# Shaping a minibinder against a putative pre-16S rRNA nuclease

The target is a putative pre-16S rRNA nuclease from Lachnospiraceae. Its binding site combines helical surfaces, a strand and neighboring loops, mixing hydrophobic side chains with polar and charged ones. The binder is a helical protein of 73 residues.

Target sequence: MGLDYGSKTIGVAISDELGLTAQPFETIERSGENKLRRSLARISEIVKEKNIRKIVVGLPVNMSGENGERVALTLAFVEKLKSRVDVPIIMQDERLTTMEADEILDESGVKKKDRKQFIDQIAAGIILREYMEKENGQ

Starting binder sequence: STLERNEKYAEMYVRLFREAAAAGDKKAAQWYIVRIYYNANYIPRDSPRGRRIRREARRAGLGKYRRARRFLR

Predicted structure:
Amino acid sequence: MGLDYGSKTIGVAISDELGLTAQPFETIERSGENKLRRSLARISEIVKEKNIRKIVVGLPVNMSGENGERVALTLAFVEKLKSRVDVPIIMQDERLTTMEADEILDESGVKKKDRKQFIDQIAAGIILREYMEKENGQ
Amino acid sequence: STLERNEKYAEMYVRLFREAAAAGDKKAAQWYIVRIYYNANYIPRDSPRGRRIRREARRAGLGKYRRARRFLR
């Protein structure tokens, strides 16, 4: 399972039943940091329902490290997630993910004002795919 | 293979796009377009599979979407 941890939403992607592709699956709404418990519960439900064996979380680093706050918030989320699931959690660098997600949405005809509703799931899919390709030596 | 799985997903979303467009469900239709592109992005456009997916998308009405025309070429 791939996760893209955003400020208001969490993008979720899962592998297909053959483990060959990463598919955008769900956007989990967050009602601010104070209501994270429901988001963690939903992730735990998906892990059980889809028999997830591994979680891959995007790490929002850049080449200069300018978004250190987002990295810290993501790592804090991961620490809370560890208490809700029994599967390994892996961090995946997402520096190139945003550009690819934006390109897909541009070509799909999604206007810039409407991208918020799509971007997190697509980013989660790219994060998971890149992890899967790296693990397969491809 | 991964290409075969991406092709299967793209074909499925083309069918779902056709159904959503016919029902007037613009939000669902847009989601299916995004998912078509997501899967087809990994299929070479000059391959037999890439050309087939683009033909199926055109028959489903994707050519009416202005930004989707580049994908269909």
């Amino acid at each position: 399972m791939g996760l893209d941890y955003g400020s208001k939403t969490i993008g979720v992607a899962i592998s297909d039943e053959l483990g060959l592709t990463a598919q955008p699956f769900e956007t989990i709404e967050r009602s601010g940091e104070n209501k994270l418990r429901r988001s963690l519960a939903r992730i735990s439900e998906i892990v059980k329902e889809k028999n997830i064996r591994k979680i891959v979380v995007g790490l929002p680093v850049n080449m200069s490290g300018e978004n250190g706050e987002r990295v810290a918030l993501t790592l804090a989320f991961v620490e809370k997630l560890k208490s809700r699931v029994d599967v390994p959690i892996i961090m995946q660098d997402e520096r190139l993910t945003t550009m690819e997600a934006d390109e897909i949405l541009d070509e799909s005809g999604v206007k810039k004002k409407d991208r918020k509703q799509f971007i997190d799931q697509i980013a989660a899919g790219i994060i998971l795919r890149e992890y899967m390709e790296k693990e397969n030596g491809q | 293979s991964t290409l075969e799985r991406n092709e299967k997903y793209a074909e499925m979303y083309v069918r779902l796009f056709r159904e959503a467009a016919a029902a007037g469900d613009k939000k669902a239709a847009q989601w299916y377009i995004v998912r078509i592109y997501y899967n087809a992005n990994y299929i070479p456009r000059d391959s037999p599979r890439g050309r087939r997916i683009r033909r199926e998308a055109r028959r489903a009405g994707l050519g009416k979407y202005r930004r989707a025309r580049r994908f269909l070429r």

All structures and binding effects here are computed predictions, and experiments might show something different. Each candidate is made from, and compared with, the best design so far, called the baseline.

## Along the target's helices

The first candidate carries Lys27Glu, which is expected to leave affinity about the same. In the binder's second helix, either side chain only grazes target Gln117, which may explain why reversing the charge matters so little. The baseline keeps Lys27.

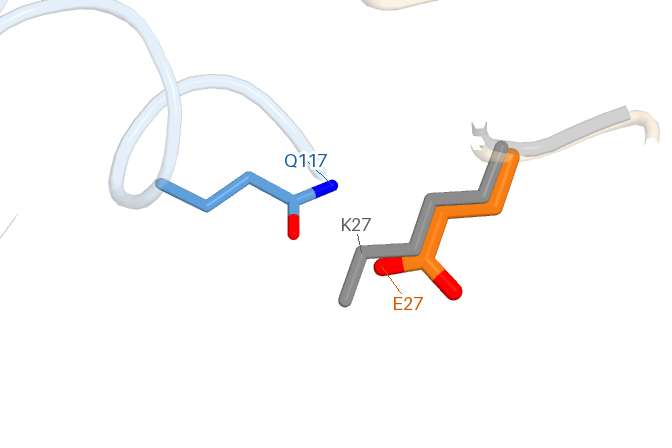
Binder mutation Lys27Glu beside target Gln117, with the old side chain in gray, the new one in orange and the target in blue. In every panel, a dashed line is a polar contact in that particular model; some don't hold up in repeat predictions, and the text doesn't count them.

Arg70Leu, in the fourth helix, has little predicted effect on affinity. Arginine forms a salt bridge with target Glu107, whereas leucine merely brushes target Asp106. The ion pair appears dispensable here, but the mutation offers no advantage and is set aside.

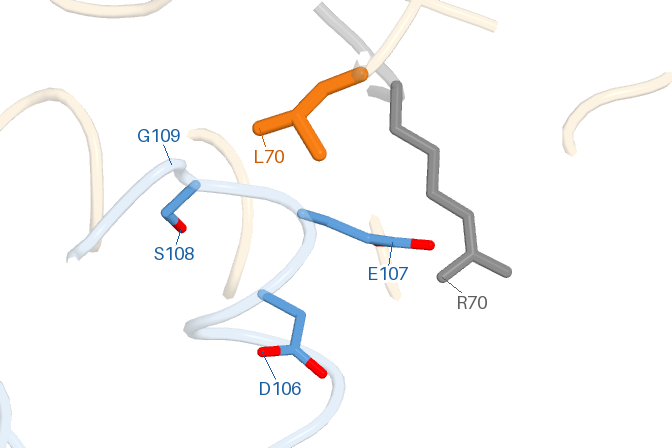
Arg70Leu near target Asp106 and Glu107, with the old binder superimposed on the new pose.

Together, Thr2Leu and Val34Met are expected to reduce affinity. In the baseline, binder Thr2 lies at the fringe of target Leu20 and Thr21, while binder Val34 nestles among target Leu105, Ser108, Phe118 and Ile122. Methionine may be too long for that space, but the candidate cannot be placed reliably on the target, so the cause is uncertain. Neither mutation is kept.

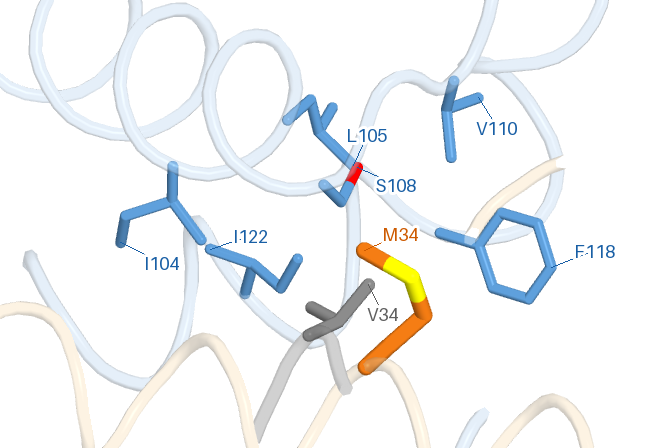
Val34Met among target Leu105, Ser108, Phe118 and Ile122.

Tyr37Val is expected to enhance affinity greatly. Tyrosine rests against target Glu107 and Ser108 and hydrogen-bonds to the Glu107 backbone. Valine gives up that bond but touches both residues and adds target Ile104. Elsewhere, binder Asn41 meets target Ile104, binder Asn6 meets target Thr21, and binder Arg45 forms a salt bridge with target Glu107. A compact hydrophobic side chain plausibly lets the second helix settle more snugly. This candidate becomes the baseline.

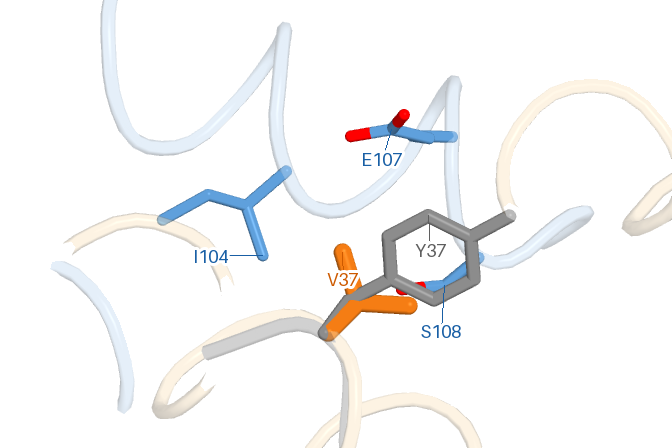
Tyr37Val beside target Ile104, Glu107 and Ser108.

## The target's loops and strand

The next candidate pairs Thr2Val with Ala68Leu, and enhanced affinity is expected. Both original residues make only glancing contact. Now binder Val2 leans on target Leu20 and binder Leu68 on target Ser108, although the hydrogen bond from binder Gln30 to the Ser108 backbone disappears, as does some contact with target Thr21. Added nonpolar surface probably helps, but either mutation could be responsible. Both enter the baseline.

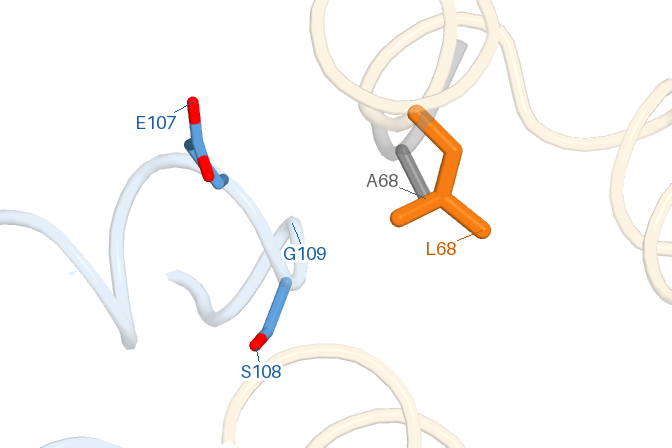
Ala68Leu near target Glu107, Ser108 and Gly109.

A large reduction in affinity is expected from Tyr38Ile with Phe71Asn. Binder Tyr38 spans strand and helix, hydrogen-bonding to the backbones of target Ala22 and Gly125 while touching Pro24, Ile104 and Ile122. Isoleucine retains only Pro24 and Ile104. Binder position 71 goes from skimming target Glu107 to having no stable contact. Losing the tyrosine's reach seems the likelier cause, though the pair does not isolate it. The baseline stands.

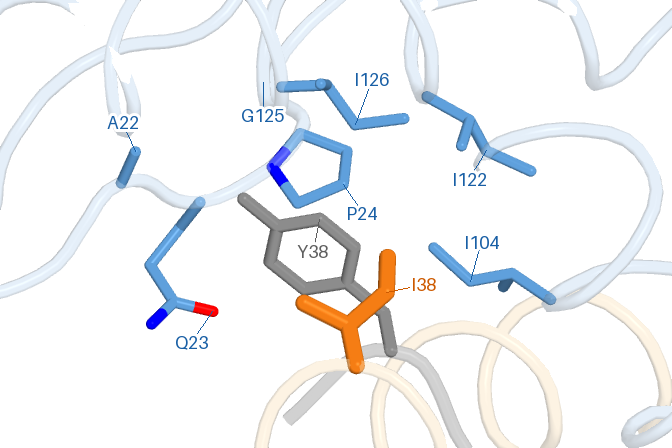
Tyr38Ile with target Ala22, Pro24, Ile104, Ile122 and Gly125.

Asn6Thr combined with Arg35Tyr is expected to enhance affinity. Binder position 6 stays peripheral, near target Thr21. At binder position 35, tyrosine preserves arginine's hydrogen bond to target Gln121 and also lies against that residue and target Pro24. Aromatic rings often fit well against proline, which suggests an explanation, although Thr6 may contribute. Nearby, binder Asn41 switches its hydrogen bond from target Glu100 to Glu107, and binder Tyr42 gains one to target Glu133. Both mutations are carried forward.

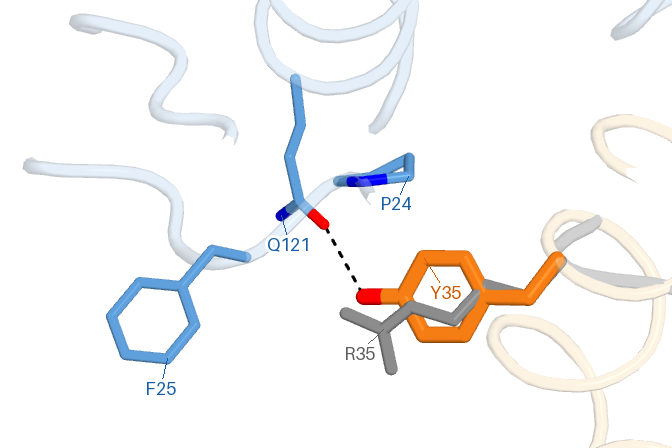
Arg35Tyr beside target Pro24, Phe25 and Gln121.

Tyr35His is expected to reduce affinity sharply. Histidine still touches target Pro24 and hydrogen-bonds to its backbone, but loses target Gln121. The shorter side chain apparently cannot bridge strand and helix, so the baseline retains Tyr35.

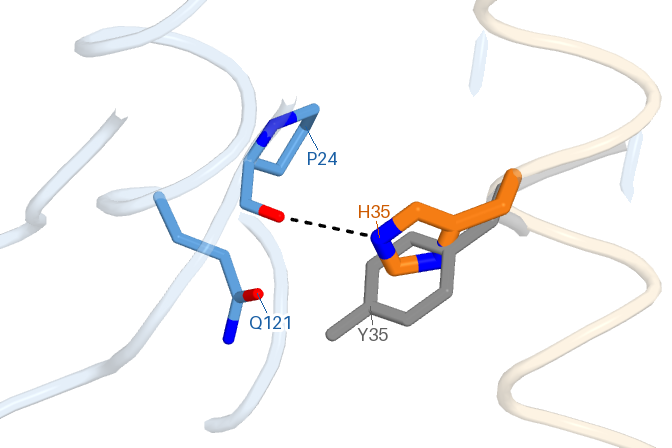
Tyr35His with target Pro24 and Gln121.

## The hydrophobic center

With Val34Gln, the prediction is greatly reduced affinity. Valine sits against target Leu105, Phe118 and Ile122. Glutamine keeps only Phe118 from this group and hydrogen-bonds to target Ser108, while binder Ile33 and Val37 each lose some contact. The new bond probably cannot repay the cost of putting a polar amide in a hydrophobic patch. Val34 stays.

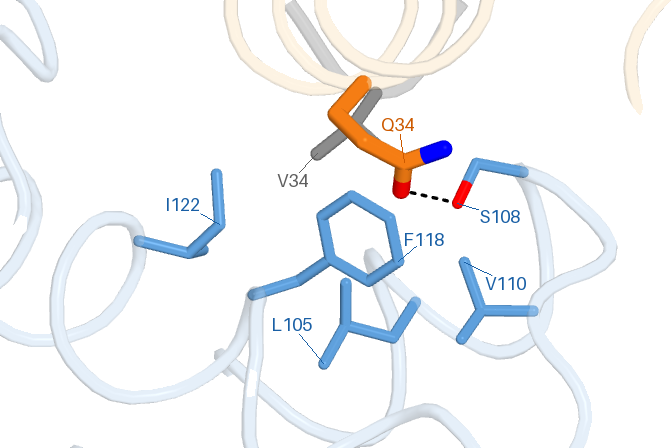
Val34Gln among target Leu105, Ser108, Phe118 and Ile122.

Ile33Val and Tyr35Ile together are expected to reduce affinity. Binder position 33 touches target Ser108 with either side chain. Binder Ile35 keeps target Pro24 but loses Gln121, which instead hydrogen-bonds to binder Trp31. These contacts point toward position 35 without excluding an effect at 33, and the baseline is unchanged.

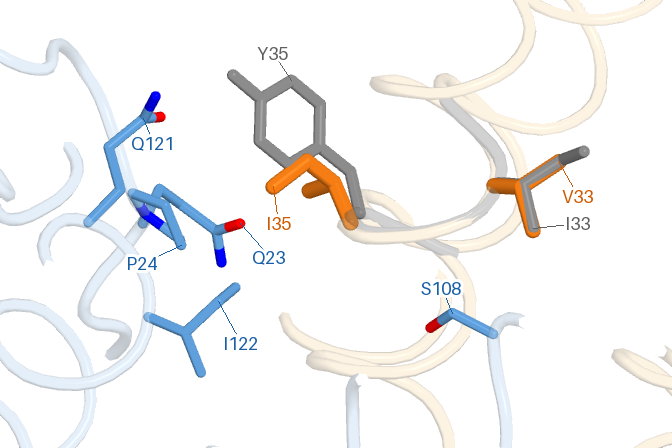
Tyr35Ile and Ile33Val with target Pro24, Ser108 and Gln121.

## The rim of the site

Arg5Glu with Tyr42Ala leaves predicted affinity essentially level. Binder Arg5 forms salt bridges with target Asp16 and Glu17; glutamate instead brings a like charge near Asp16 while touching target Leu20 and Thr21. Binder Ala42 gives up the tyrosine's contacts with target Arg129 and Glu133. The contacts do not explain why these losses cost so little. Neither mutation is adopted.

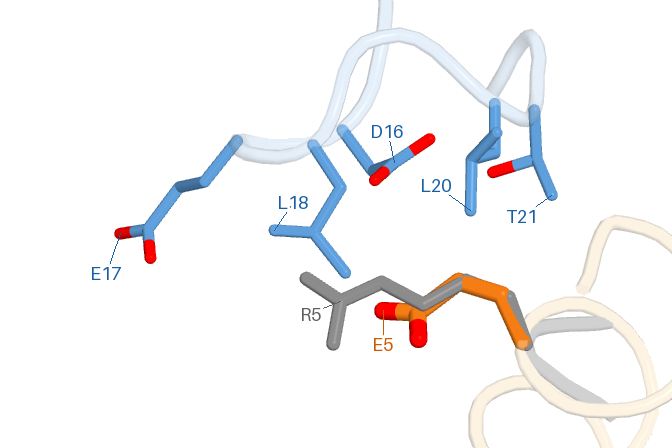
Arg5Glu near target Asp16, Glu17, Leu20 and Thr21.

For Val2Ile plus Gln30Phe, reduced affinity is expected. Binder position 2 meets target Leu20 in both forms. Binder Gln30 lies against target Phe118, but phenylalanine finds no lasting partner. That loss may account for the result, since a nearby aromatic ring does not guarantee stacking. The baseline keeps Val2 and Gln30.

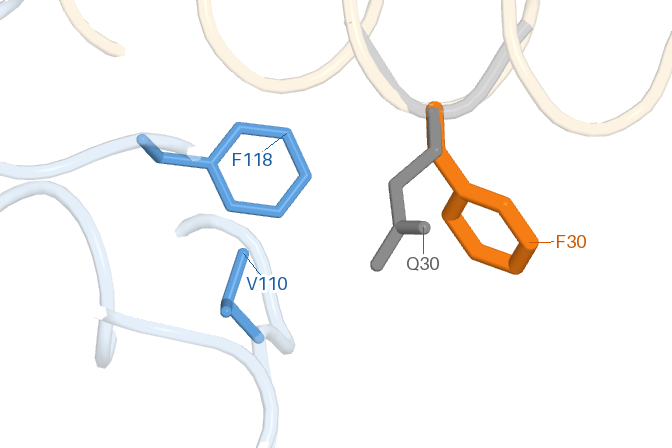
Gln30Phe near target Val110 and Phe118.

## Around target Phe118 and Gln121

The candidate carrying Trp31Pro and Tyr35Arg is expected to have reduced affinity. Binder Trp31 covers target Gln117, Phe118 and Gln121, whereas proline reaches only Phe118 and may distort the binder's helix. Binder Arg35 hydrogen-bonds to target Gln121 and the Phe25 backbone but leaves Pro24. Either mutation could be costly, and both are dropped.

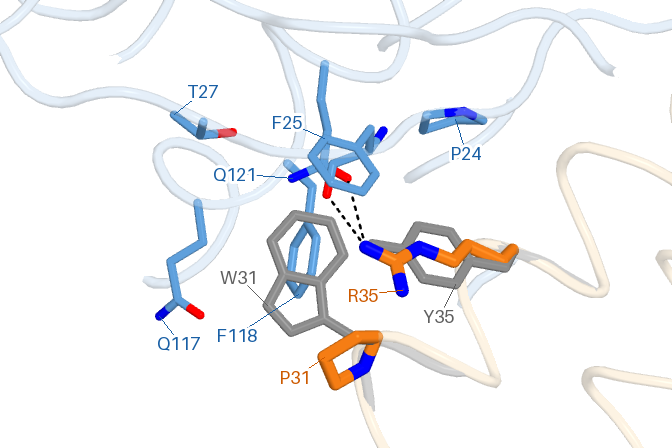
Tyr35Arg and Trp31Pro with target Pro24, Phe25, Gln117, Phe118 and Gln121.

Trp31Gly alongside Leu68Tyr is expected to reduce affinity. Binder Tyr68 touches target Ser108 just as leucine does, while binder Gly31 replaces the broad tryptophan contact with a faint one to target Phe118. Lost surface and glycine's low helix propensity are plausible causes, though the mutations are not separated. The baseline holds.

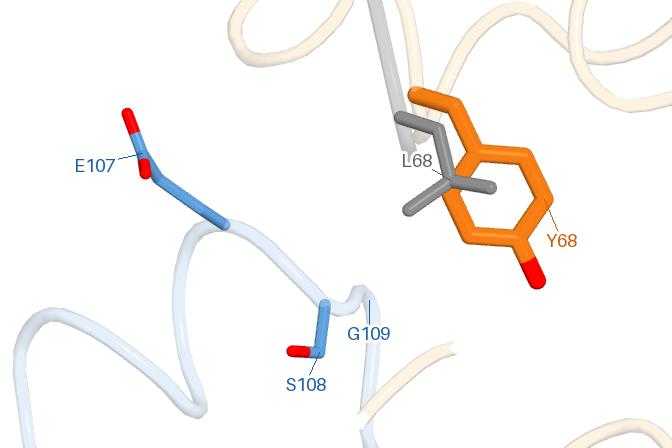
Leu68Tyr near target Glu107, Ser108 and Gly109.

Tyr35Leu brings a steep reduction in predicted affinity. Leucine maintains contact with target Pro24 but neither touches nor hydrogen-bonds to target Gln121. As with isoleucine, hydrophobic contact with the proline appears insufficient, and Tyr35 remains.

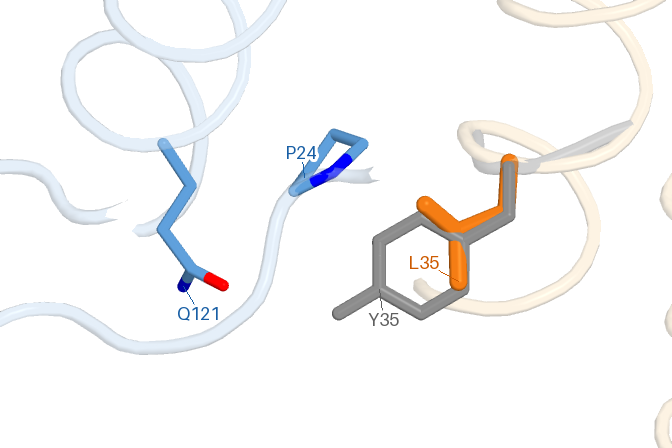
Tyr35Leu beside target Pro24 and Gln121.

## Charged residues on the target's helices

Val37Arg is expected to reduce affinity markedly. Arginine forms a salt bridge with target Glu107 and still meets Ile104, but loses Ser108. Hydrogen bonds from binder Asn41 and Tyr42 also vanish. Since tyrosine too ranks far below valine here, bulk seems to outweigh the benefit of a polar bond. The baseline keeps Val37.

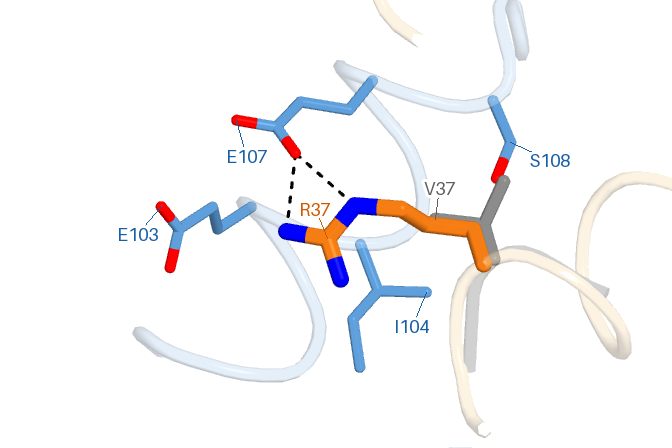
Val37Arg with target Ile104, Glu107 and Ser108.

From Tyr42Gln with Arg70His, no appreciable change in affinity is expected. Binder Gln42 keeps target Arg129 but loses Glu133. Binder position 70 moves from the edge of target Asp106 to rest against Glu107, and binder Arg67 gains a hydrogen bond to the target's Gly109 backbone. These changes may cancel or may each be minor, and the baseline is retained.

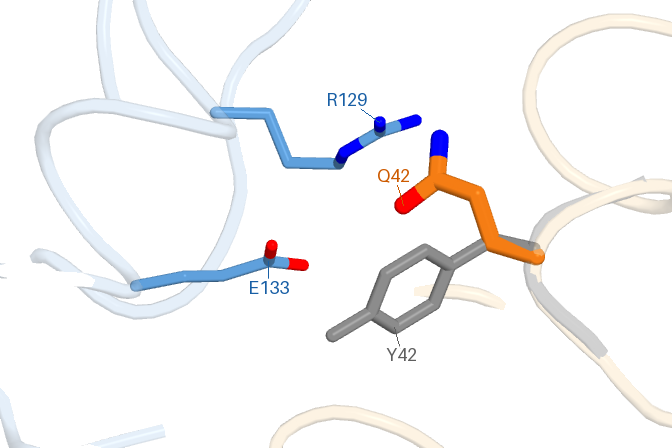
Tyr42Gln beside target Arg129 and Glu133.

## The whole interface

The best design in the series carries Thr2Val, Asn6Thr, Arg35Tyr, Tyr37Val and Ala68Leu. Its interface is modelled with confidence, and its affinity is expected to be greatly enhanced over the starting design.

Final binder sequence: SVLERTEKYAEMYVRLFREAAAAGDKKAAQWYIVYIVYNANYIPRDSPRGRRIRREARRAGLGKYRRLRRFLR

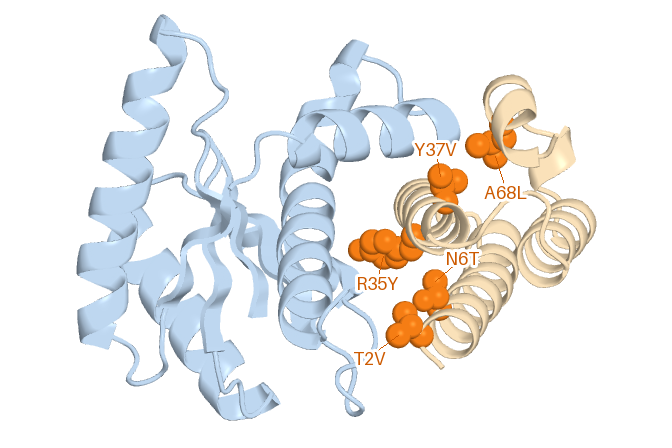
The final complex, with the target in pale blue, the binder in pale orange and side chains that differ from the start as orange spheres.

The predictions favor an interface carried by the binder's second helix. Positions 34 and 37 suit compact hydrophobic side chains, with valine facing target Leu105, Phe118 and Ile122 at the former and target Ile104 at the latter. At binder position 35, tyrosine is preferred, the only residue tried that engages both target Pro24 and Gln121. Paired mutations also support keeping binder Tyr38 for its hydrogen bonds to the target backbone, Trp31 for its broad surface and Gln30 beside target Phe118, with nonpolar Val2 and Leu68 at the binder's edges.

Binder positions 5, 27, 42 and 70 appear tolerant of the substitutions tried. The predictions disfavor long or polar side chains at 34, bulky ones at 37, shorter replacements for the tyrosines at 35 and 38, and helix breakers at 31. At the center of this site, they reward a close fit over an added hydrogen bond or salt bridge that sacrifices it.